The site on this FeoA family protein from the TACK group posed a mixed chemical problem. An antibody Fv had to fit an aromatic loop, small nonpolar side chains on neighbouring strands and a polar helix end, while making up for the water it displaced from exposed backbone.

Target: MLPLSELKQGSRGRVVSIAAGHGATRRLMEMGLIPGETVEVLSNYFGPVVVRVRGVTFALGRGLASKVLVEVIE

Starting Fv: VH: EVQLVQSGAEVKKPGSSVKVSCKASGGTFSYSIISWVRQAPGQGLEWMGVIRVIDDKTNYAQKFQGRVTITADESTSTAYMELSSLRSEDTAVYYCARTFIYSGEDDATYWGQGTLVTVSS VL: NFMLTQPHSVSESPGKTVTISCTRSSGSGVTLVVQWYQQRPGSAPTTVIYENSERPSGVPDRFSGSIDSSSNSASLTISGLKTEDEADYYCQSFDVTLQVFVFGGGTKLTVL

In silico complex, binder last:
């Protein structure tokens, strides 16, 4: 189990929990980052973390991404 | 405390090369993402390129592709930027800027003090 | 790559509030993530806002940042202006398609 910000580009994780305050947790969940959900990391190299969740692509700053705990599924 | 200390000012002739160093302290050097940014007199900030230290991968602004080489030396915790085929319009202050691939407390960008490179005949 | 457009200059009196805009020329289809840098004359830049709205340790809370997805823009707001806030301010973002960093042209803030 590790922060989403630490997943390598091209890998996928399953959301386990969100380690953030109420406001940040709600924003992340509204984006689809909820426990049990699969997240695909499209970019995590030089800049912000870019993910795809249920076909929707969005960018997260590394600090915010670090609050999403995942299990690597490949 | 994260600090970046750059090498001293240089005066160069057109056609030569310059290599600026950026010694990092604080945090784990391998986790650094280090950009080089320049600022010509009276002008704004211009991004030149970046290195991801952990795997030595680089990317450069198209304007500088072929003239700039960014490297890092883990044994000395130092990044380098080398700019070749210098011309007068390369006169600028050159900055290194550091962020981290793994977040800790603050993910803010940390800046070196700048290195003036003057290109004149 | 996209461009970030800032006003060339803004001015306001001490104690008042200013907002500096940063508009992305066209979106890449992903959310805007912006850093703000302050540069006093003769000094290196320092970070005043990162990840749209976060303040580094030591930056006063009168500095705040926000984004507006509908206008594809970010804003730096400085309240309770002090003469020491007189500086150039740069926004910076990242083009995920080209994997390059992009700076705005900079804004000179004058505190009269």

All structures and outcomes here were computed, so they are plausible predictions that no measurement has confirmed. H: and L: mark the binder's heavy and light chains, unprefixed residues belong to the target, and numbering is sequential along each chain. Each variant was built on the template, the best design up to that point.

## Variant 1: CDR-H3

Following H:Asp107Ser, the binder was predicted to bind more tightly. The aspartate had hydrogen-bonded to the Gly63 backbone, whereas serine only grazed that residue, and L:Val33 gained contact with Ala59. Removing a charge that was costly to desolvate may have outweighed the lost bond. This became the template.

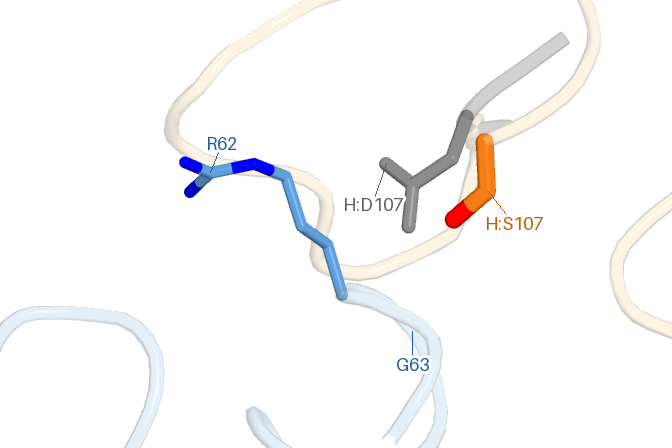
H:Asp107Ser beside Arg62 and Gly63, with the old side chain gray, the new one orange and target residues blue. Dashes in these pictures mark polar contacts in a single prediction; only those that persist from model to model count as bonds in the text.

## Variant 2: CDR-H2 and CDR-L3

What H:Asp55Asn/L:Val96Thr did, basically, was leave predicted binding about as it was. Asparagine kept the hydrogen bond to Tyr45, and threonine, shaped much like valine, still lay against Val50. Neither swap was kept.

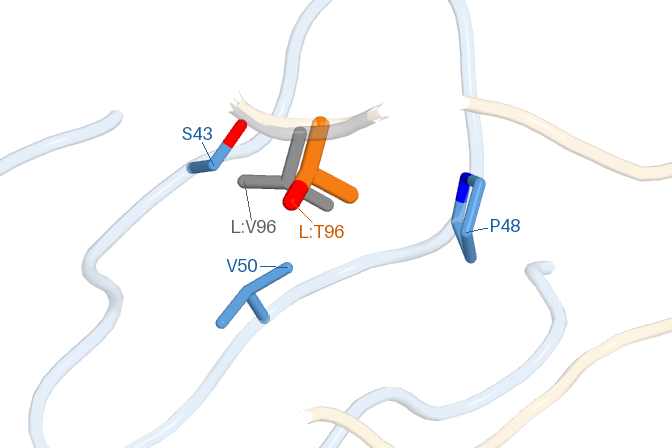
L:Val96Thr with Ser43, Pro48 and Val50.

## Variant 3: CDR-H2 and CDR-H3

With H:Lys57Leu/H:Ile101Leu engineered in, the target was predicted to find the Fv a tighter partner. H:57 shifted from Tyr45 to Phe46, whose nonpolar ring plausibly suited leucine, while H:101 kept its backbone hydrogen bond to Arg62. H:Arg52 gained a bond to the Asn44 backbone, and Tyr45 met L:Gln99 but lost its bond to H:Asp55. Both swaps were carried forward, their separate contributions unknown.

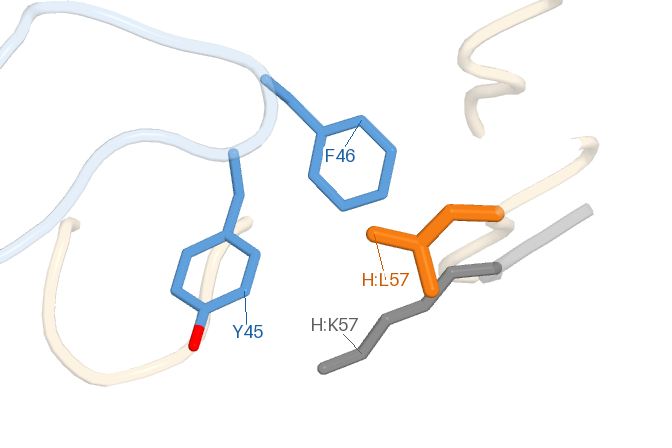
H:Lys57Leu with Tyr45 and Phe46.

## Variant 4: CDR-H3

H:Ser107His had essentially no effect on computed binding. In this template, serine hydrogen-bonded to the Gly63 backbone; histidine instead rested against Arg62 and Gly63. H:Leu101 added packing with Arg62, but the H:Ser103 backbone lost its bond to Ser66. Packing may have offset the lost bonds, and serine stayed.

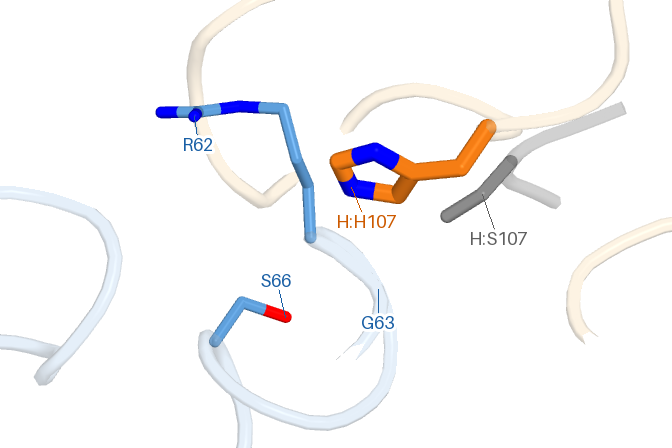
H:Ser107His with Arg62, Gly63 and Ser66.

## Variant 5: CDR-L3

Predicted binding with L:Phe101Pro roughly held. Proline gave up the aromatic contact with Phe46, while L:Gln99 gained a hydrogen bond to the Phe46 backbone, perhaps in compensation. The template was unchanged.

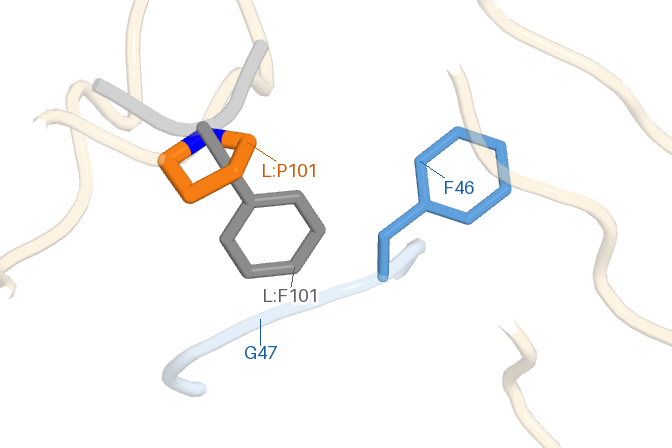
L:Phe101Pro with Phe46 and Gly47.

## Variant 6: CDR-L1

L:Thr31Pro was expected to lower affinity. Proline preserved the packing against Phe58 and Ala59 but lost the hydrogen bond to the Ala59 backbone. With neither a hydroxyl nor an amide hydrogen, it probably left that strand unsatisfied. It was dropped.

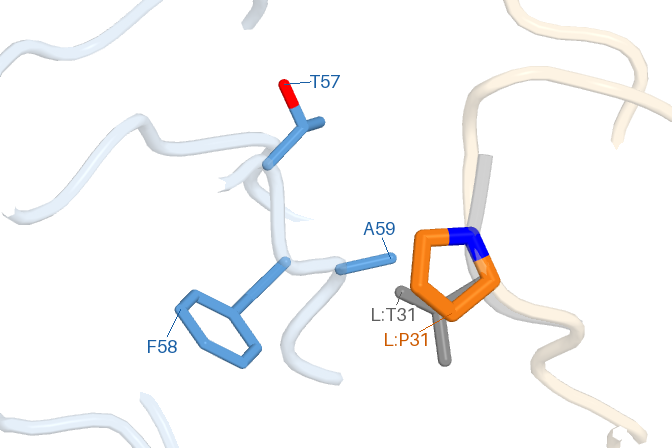
L:Thr31Pro with Thr57, Phe58 and Ala59.

## Variant 7: CDR-L1

Following L:Thr31Asn, the modelled binder held the target more tightly. Asparagine kept both the backbone bond and the packing at Ala59, although contact with Phe58 and the H:Ser103 bond to Ser66 disappeared. Its amide may have met the strand at a better angle, but the contacts alone did not explain the gain. The swap joined the template.

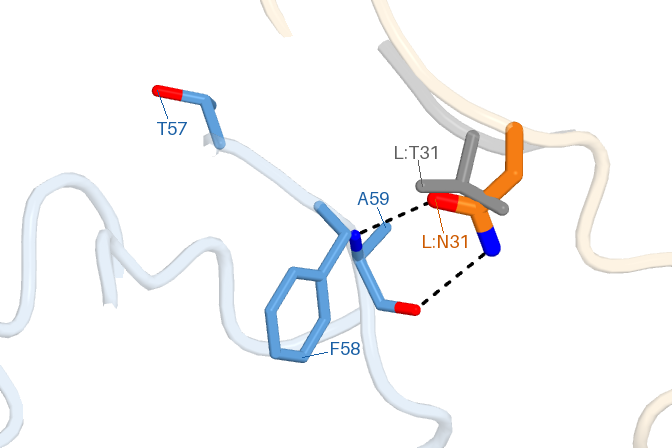
L:Thr31Asn with Thr57, Phe58 and Ala59.

## Variant 8: CDR-L1 and CDR-L2

What L:Asn31Tyr/L:Glu51Ser did was sharply reduce predicted binding. Tyrosine spread over Val50, Thr57 and Ala59 without asparagine's hydrogen bond, while L:Val30 traded packing on Ala59 for a bond between backbones. Glutamate had bonded to the backbone of Arg62, Gly63 and Leu64; the shorter serine reached only Leu64. Either loss could have mattered, and both swaps were discarded.

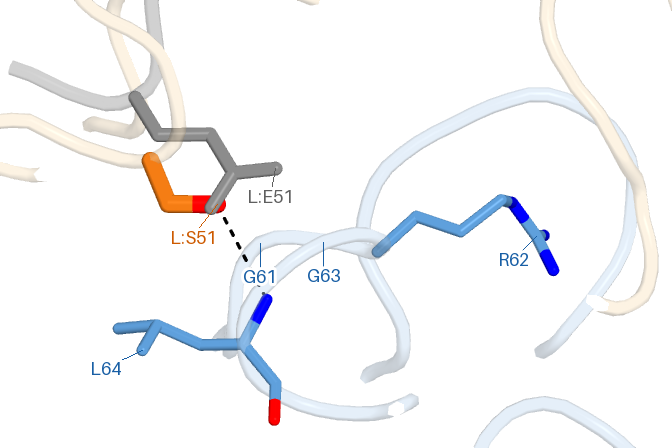
L:Glu51Ser with Gly61, Arg62, Gly63 and Leu64.

## Variant 9: CDR-H2

H:Ile51Pro weakened computed binding. Isoleucine had only brushed Phe46, proline made no lasting contact, and L:Val33 came away from Pro48. The cost was probably indirect, through proline's constraint on the backbone beside H:Val50 and H:Arg52. Isoleucine stayed.

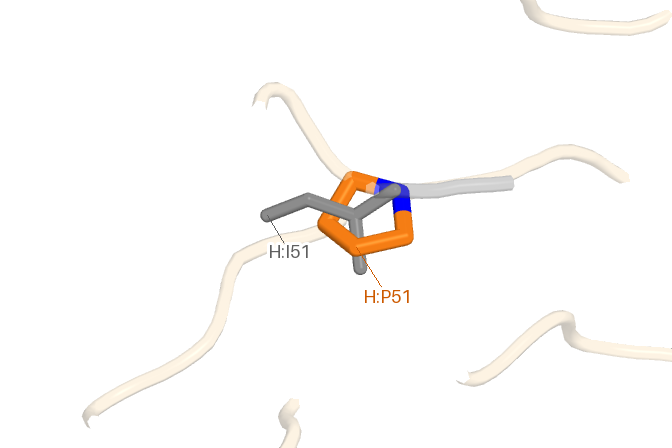
Close-up of H:Ile51Pro.

## Variant 10: CDR-H2 and CDR-L3

Predicted binding with H:Val50Met/L:Gln99Leu worsened greatly. Methionine still touched Phe46 and leucine still touched Tyr45, but glutamine's hydrogen bond to Ser43 was gone. That loss, crowding by the longer methionine, or both could have been responsible. Neither was retained.

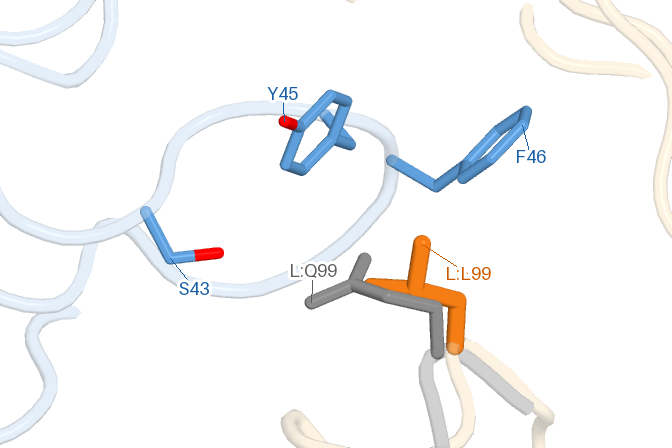
L:Gln99Leu with Ser43, Tyr45 and Phe46.

## Variant 11: CDR-H1

H:Ile33Lys was expected to lower affinity. Lysine kept contact with Phe46 and added a bond to its backbone, but brought positive charge close to Arg62. H:Arg52 lost its bond to the Tyr45 backbone, and light-chain packing thinned at Ala59 and Gly63. Repulsion and these losses probably outweighed the new bond, and the template stood.

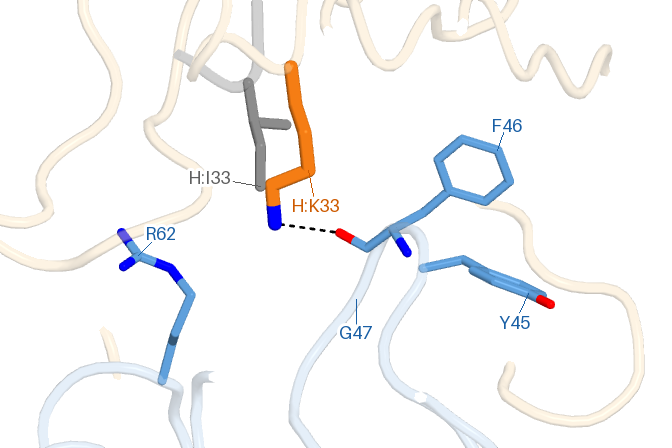
H:Ile33Lys with Tyr45, Phe46, Gly47 and Arg62.

## Variant 12: CDR-H2 and CDR-L1

Following H:Thr58Leu/L:Asn31Gln, the Fv was predicted to bind less tightly. H:58 stayed at the fringe of Phe46, while glutamine lost the Ala59 backbone bond and nearly all contact there. Its extra methylene may have misplaced the amide, though an effect of leucine could not be excluded. Both were dropped.

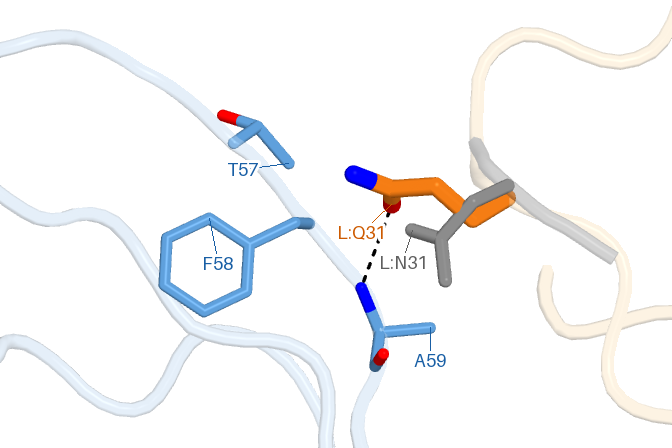
L:Asn31Gln with Thr57, Phe58 and Ala59.

## Variant 13: CDR-H3 and CDR-L1

With H:Ser107Asp/L:Asn31Gly built in, the target had a looser predicted partner. Aspartate lay against Gly63, which serine only skimmed in this template, and glycine surrendered the bond and most packing at Ala59. Both the restored charge and the missing amide were plausible costs. The pair was set aside.

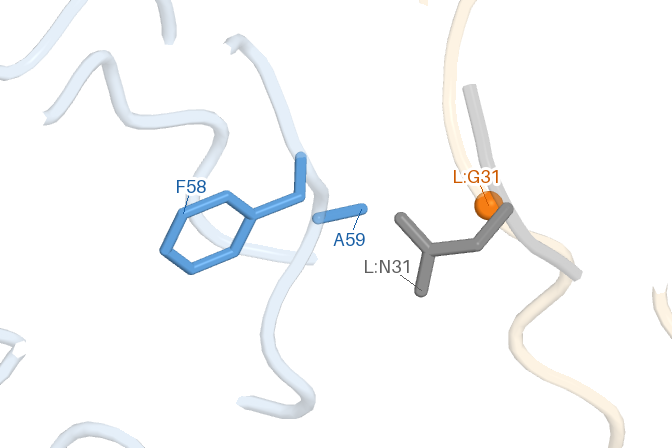
L:Asn31Gly with Phe58 and Ala59.

## Variant 14: CDR-H1

H:Ile33Trp severely weakened modelled binding. Tryptophan extended beyond Phe46 to Gly47 and Arg62, and L:Phe101 also reached Gly47, but L:Val33 left Ala59. Despite the wider contact, the bulky indole probably disturbed the fit around the loop. It was not kept.

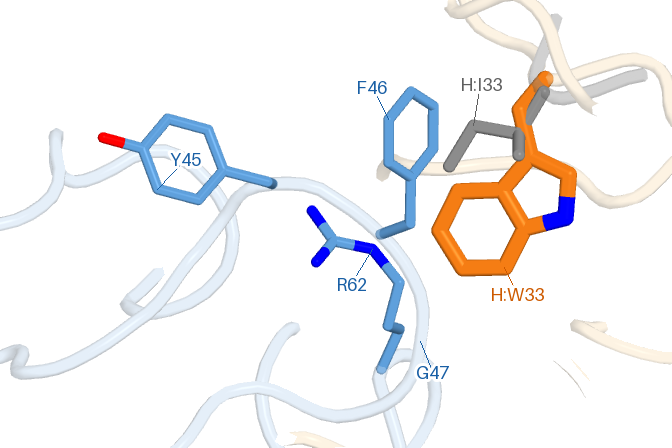
H:Ile33Trp with Tyr45, Phe46, Gly47 and Arg62.

## Variant 15: CDR-L2 and CDR-L3

Computed binding with L:Glu51Asn/L:Phe94Gln worsened steeply. Asparagine touched Gly61 but made none of glutamate's bonds to the helix backbone. Glutamine retained contact with Pro48, now joined by L:Val96, but lost phenylalanine's cover of Phe46 and Gly47. Polar and nonpolar contacts went together, so neither swap could be singled out, and neither was adopted.

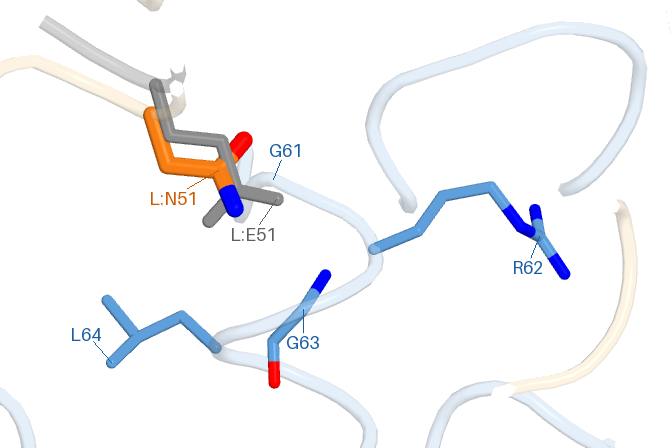
L:Glu51Asn with Gly61, Arg62, Gly63 and Leu64.

## Variant 16: CDR-H3

H:Phe100Gln was expected to leave affinity largely intact. Both side chains made only glancing contact with Arg62, against which H:Ile33 now settled. The ring apparently contributed little, and the template remained.

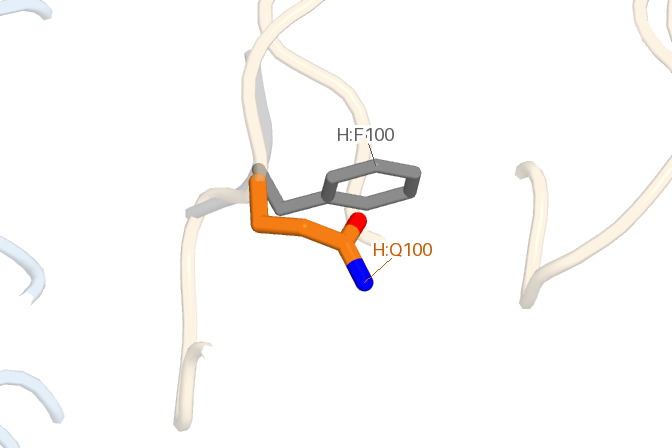
Close-up of H:Phe100Gln.

## Variant 17: CDR-H3

Following H:Phe100Ser, the Fv was predicted to bind about as tightly as the template. Serine, like phenylalanine, scarcely reached Arg62, suggesting that size and polarity mattered little here. The swap was not carried forward.

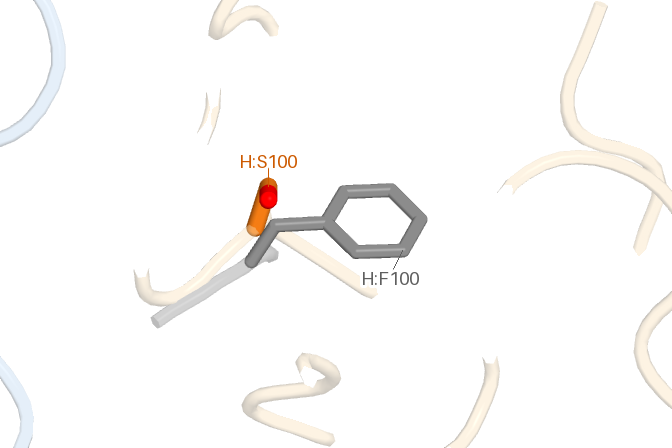
Close-up of H:Phe100Ser.

## Variant 18: CDR-H2 and CDR-L3

What H:Arg52Asp/L:Phe101His did was greatly reduce predicted binding. The short aspartate still touched Phe46 but lost arginine's packing on Tyr45 and its bonds to the Asn44 and Tyr45 backbone. Histidine exchanged packing on Phe46 for a bond to its backbone, and light-chain contacts with Tyr45, Pro48 and Ala59 thinned. Since L:101 had tolerated proline, arginine's removal was the likelier cause, though it was never tested alone. Both swaps were rejected.

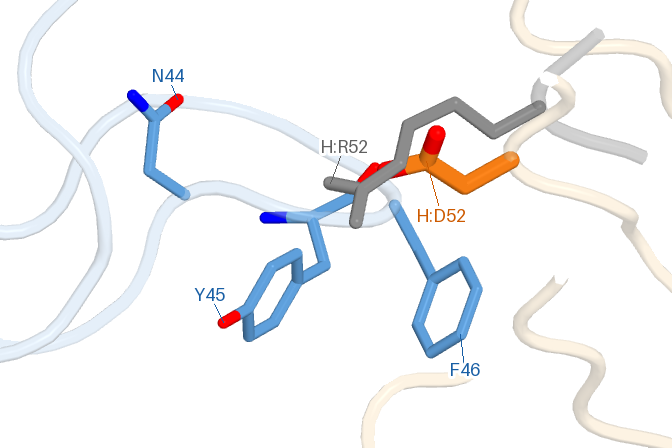
H:Arg52Asp with Asn44, Tyr45 and Phe46.

## The resulting design

The best design carried H:Lys57Leu/H:Ile101Leu/H:Asp107Ser/L:Thr31Asn and was predicted to bind far better than the start. Its confidently modelled interface also included a salt bridge from L:Glu54 to Arg27.

Final Fv: VH: EVQLVQSGAEVKKPGSSVKVSCKASGGTFSYSIISWVRQAPGQGLEWMGVIRVIDDLTNYAQKFQGRVTITADESTSTAYMELSSLRSEDTAVYYCARTFLYSGEDSATYWGQGTLVTVSS VL: NFMLTQPHSVSESPGKTVTISCTRSSGSGVNLVVQWYQQRPGSAPTTVIYENSERPSGVPDRFSGSIDSSSNSASLTISGLKTEDEADYYCQSFDVTLQVFVFGGGTKLTVL

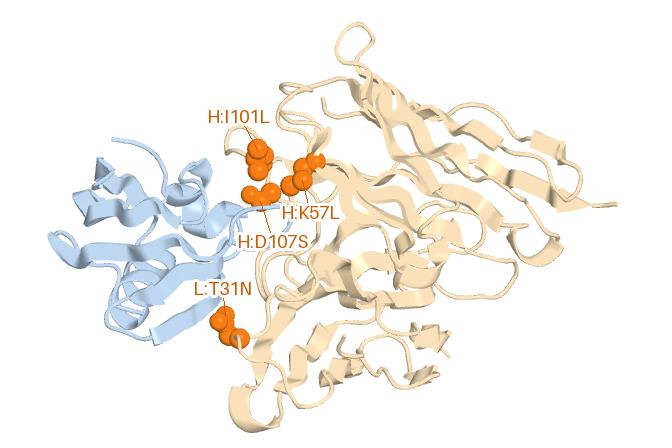
The whole final complex, with the target pale blue, the binder pale orange and side chains that differ from the start as orange spheres.

## What the target wanted

The predictions favored a snug, mostly nonpolar enclosure for Phe46, including aliphatic side chains at H:33, H:50 and H:57 and an aromatic ring at L:94. Around it, they favored polar groups that reached the target's backbone: arginine at H:52 for the loop, asparagine at L:31 for Ala59, and glutamate at L:51, whose carboxylate probably capped the helix beginning at Arg62. Glutamine at L:99 supplied a partner for Ser43. Among these positions, only H:33 and L:31 were tested alone; the case for the rest came from contacts and paired swaps.

Serine was preferred to aspartate at H:107, with histidine about as good, while H:55, H:100, L:96 and L:101 tolerated the swaps tried. The predictions argued against positive charge or great bulk at H:33, proline at H:51 or L:31, and designs that gave up the hydrogen bonds made by H:52, L:31, L:51 or L:99.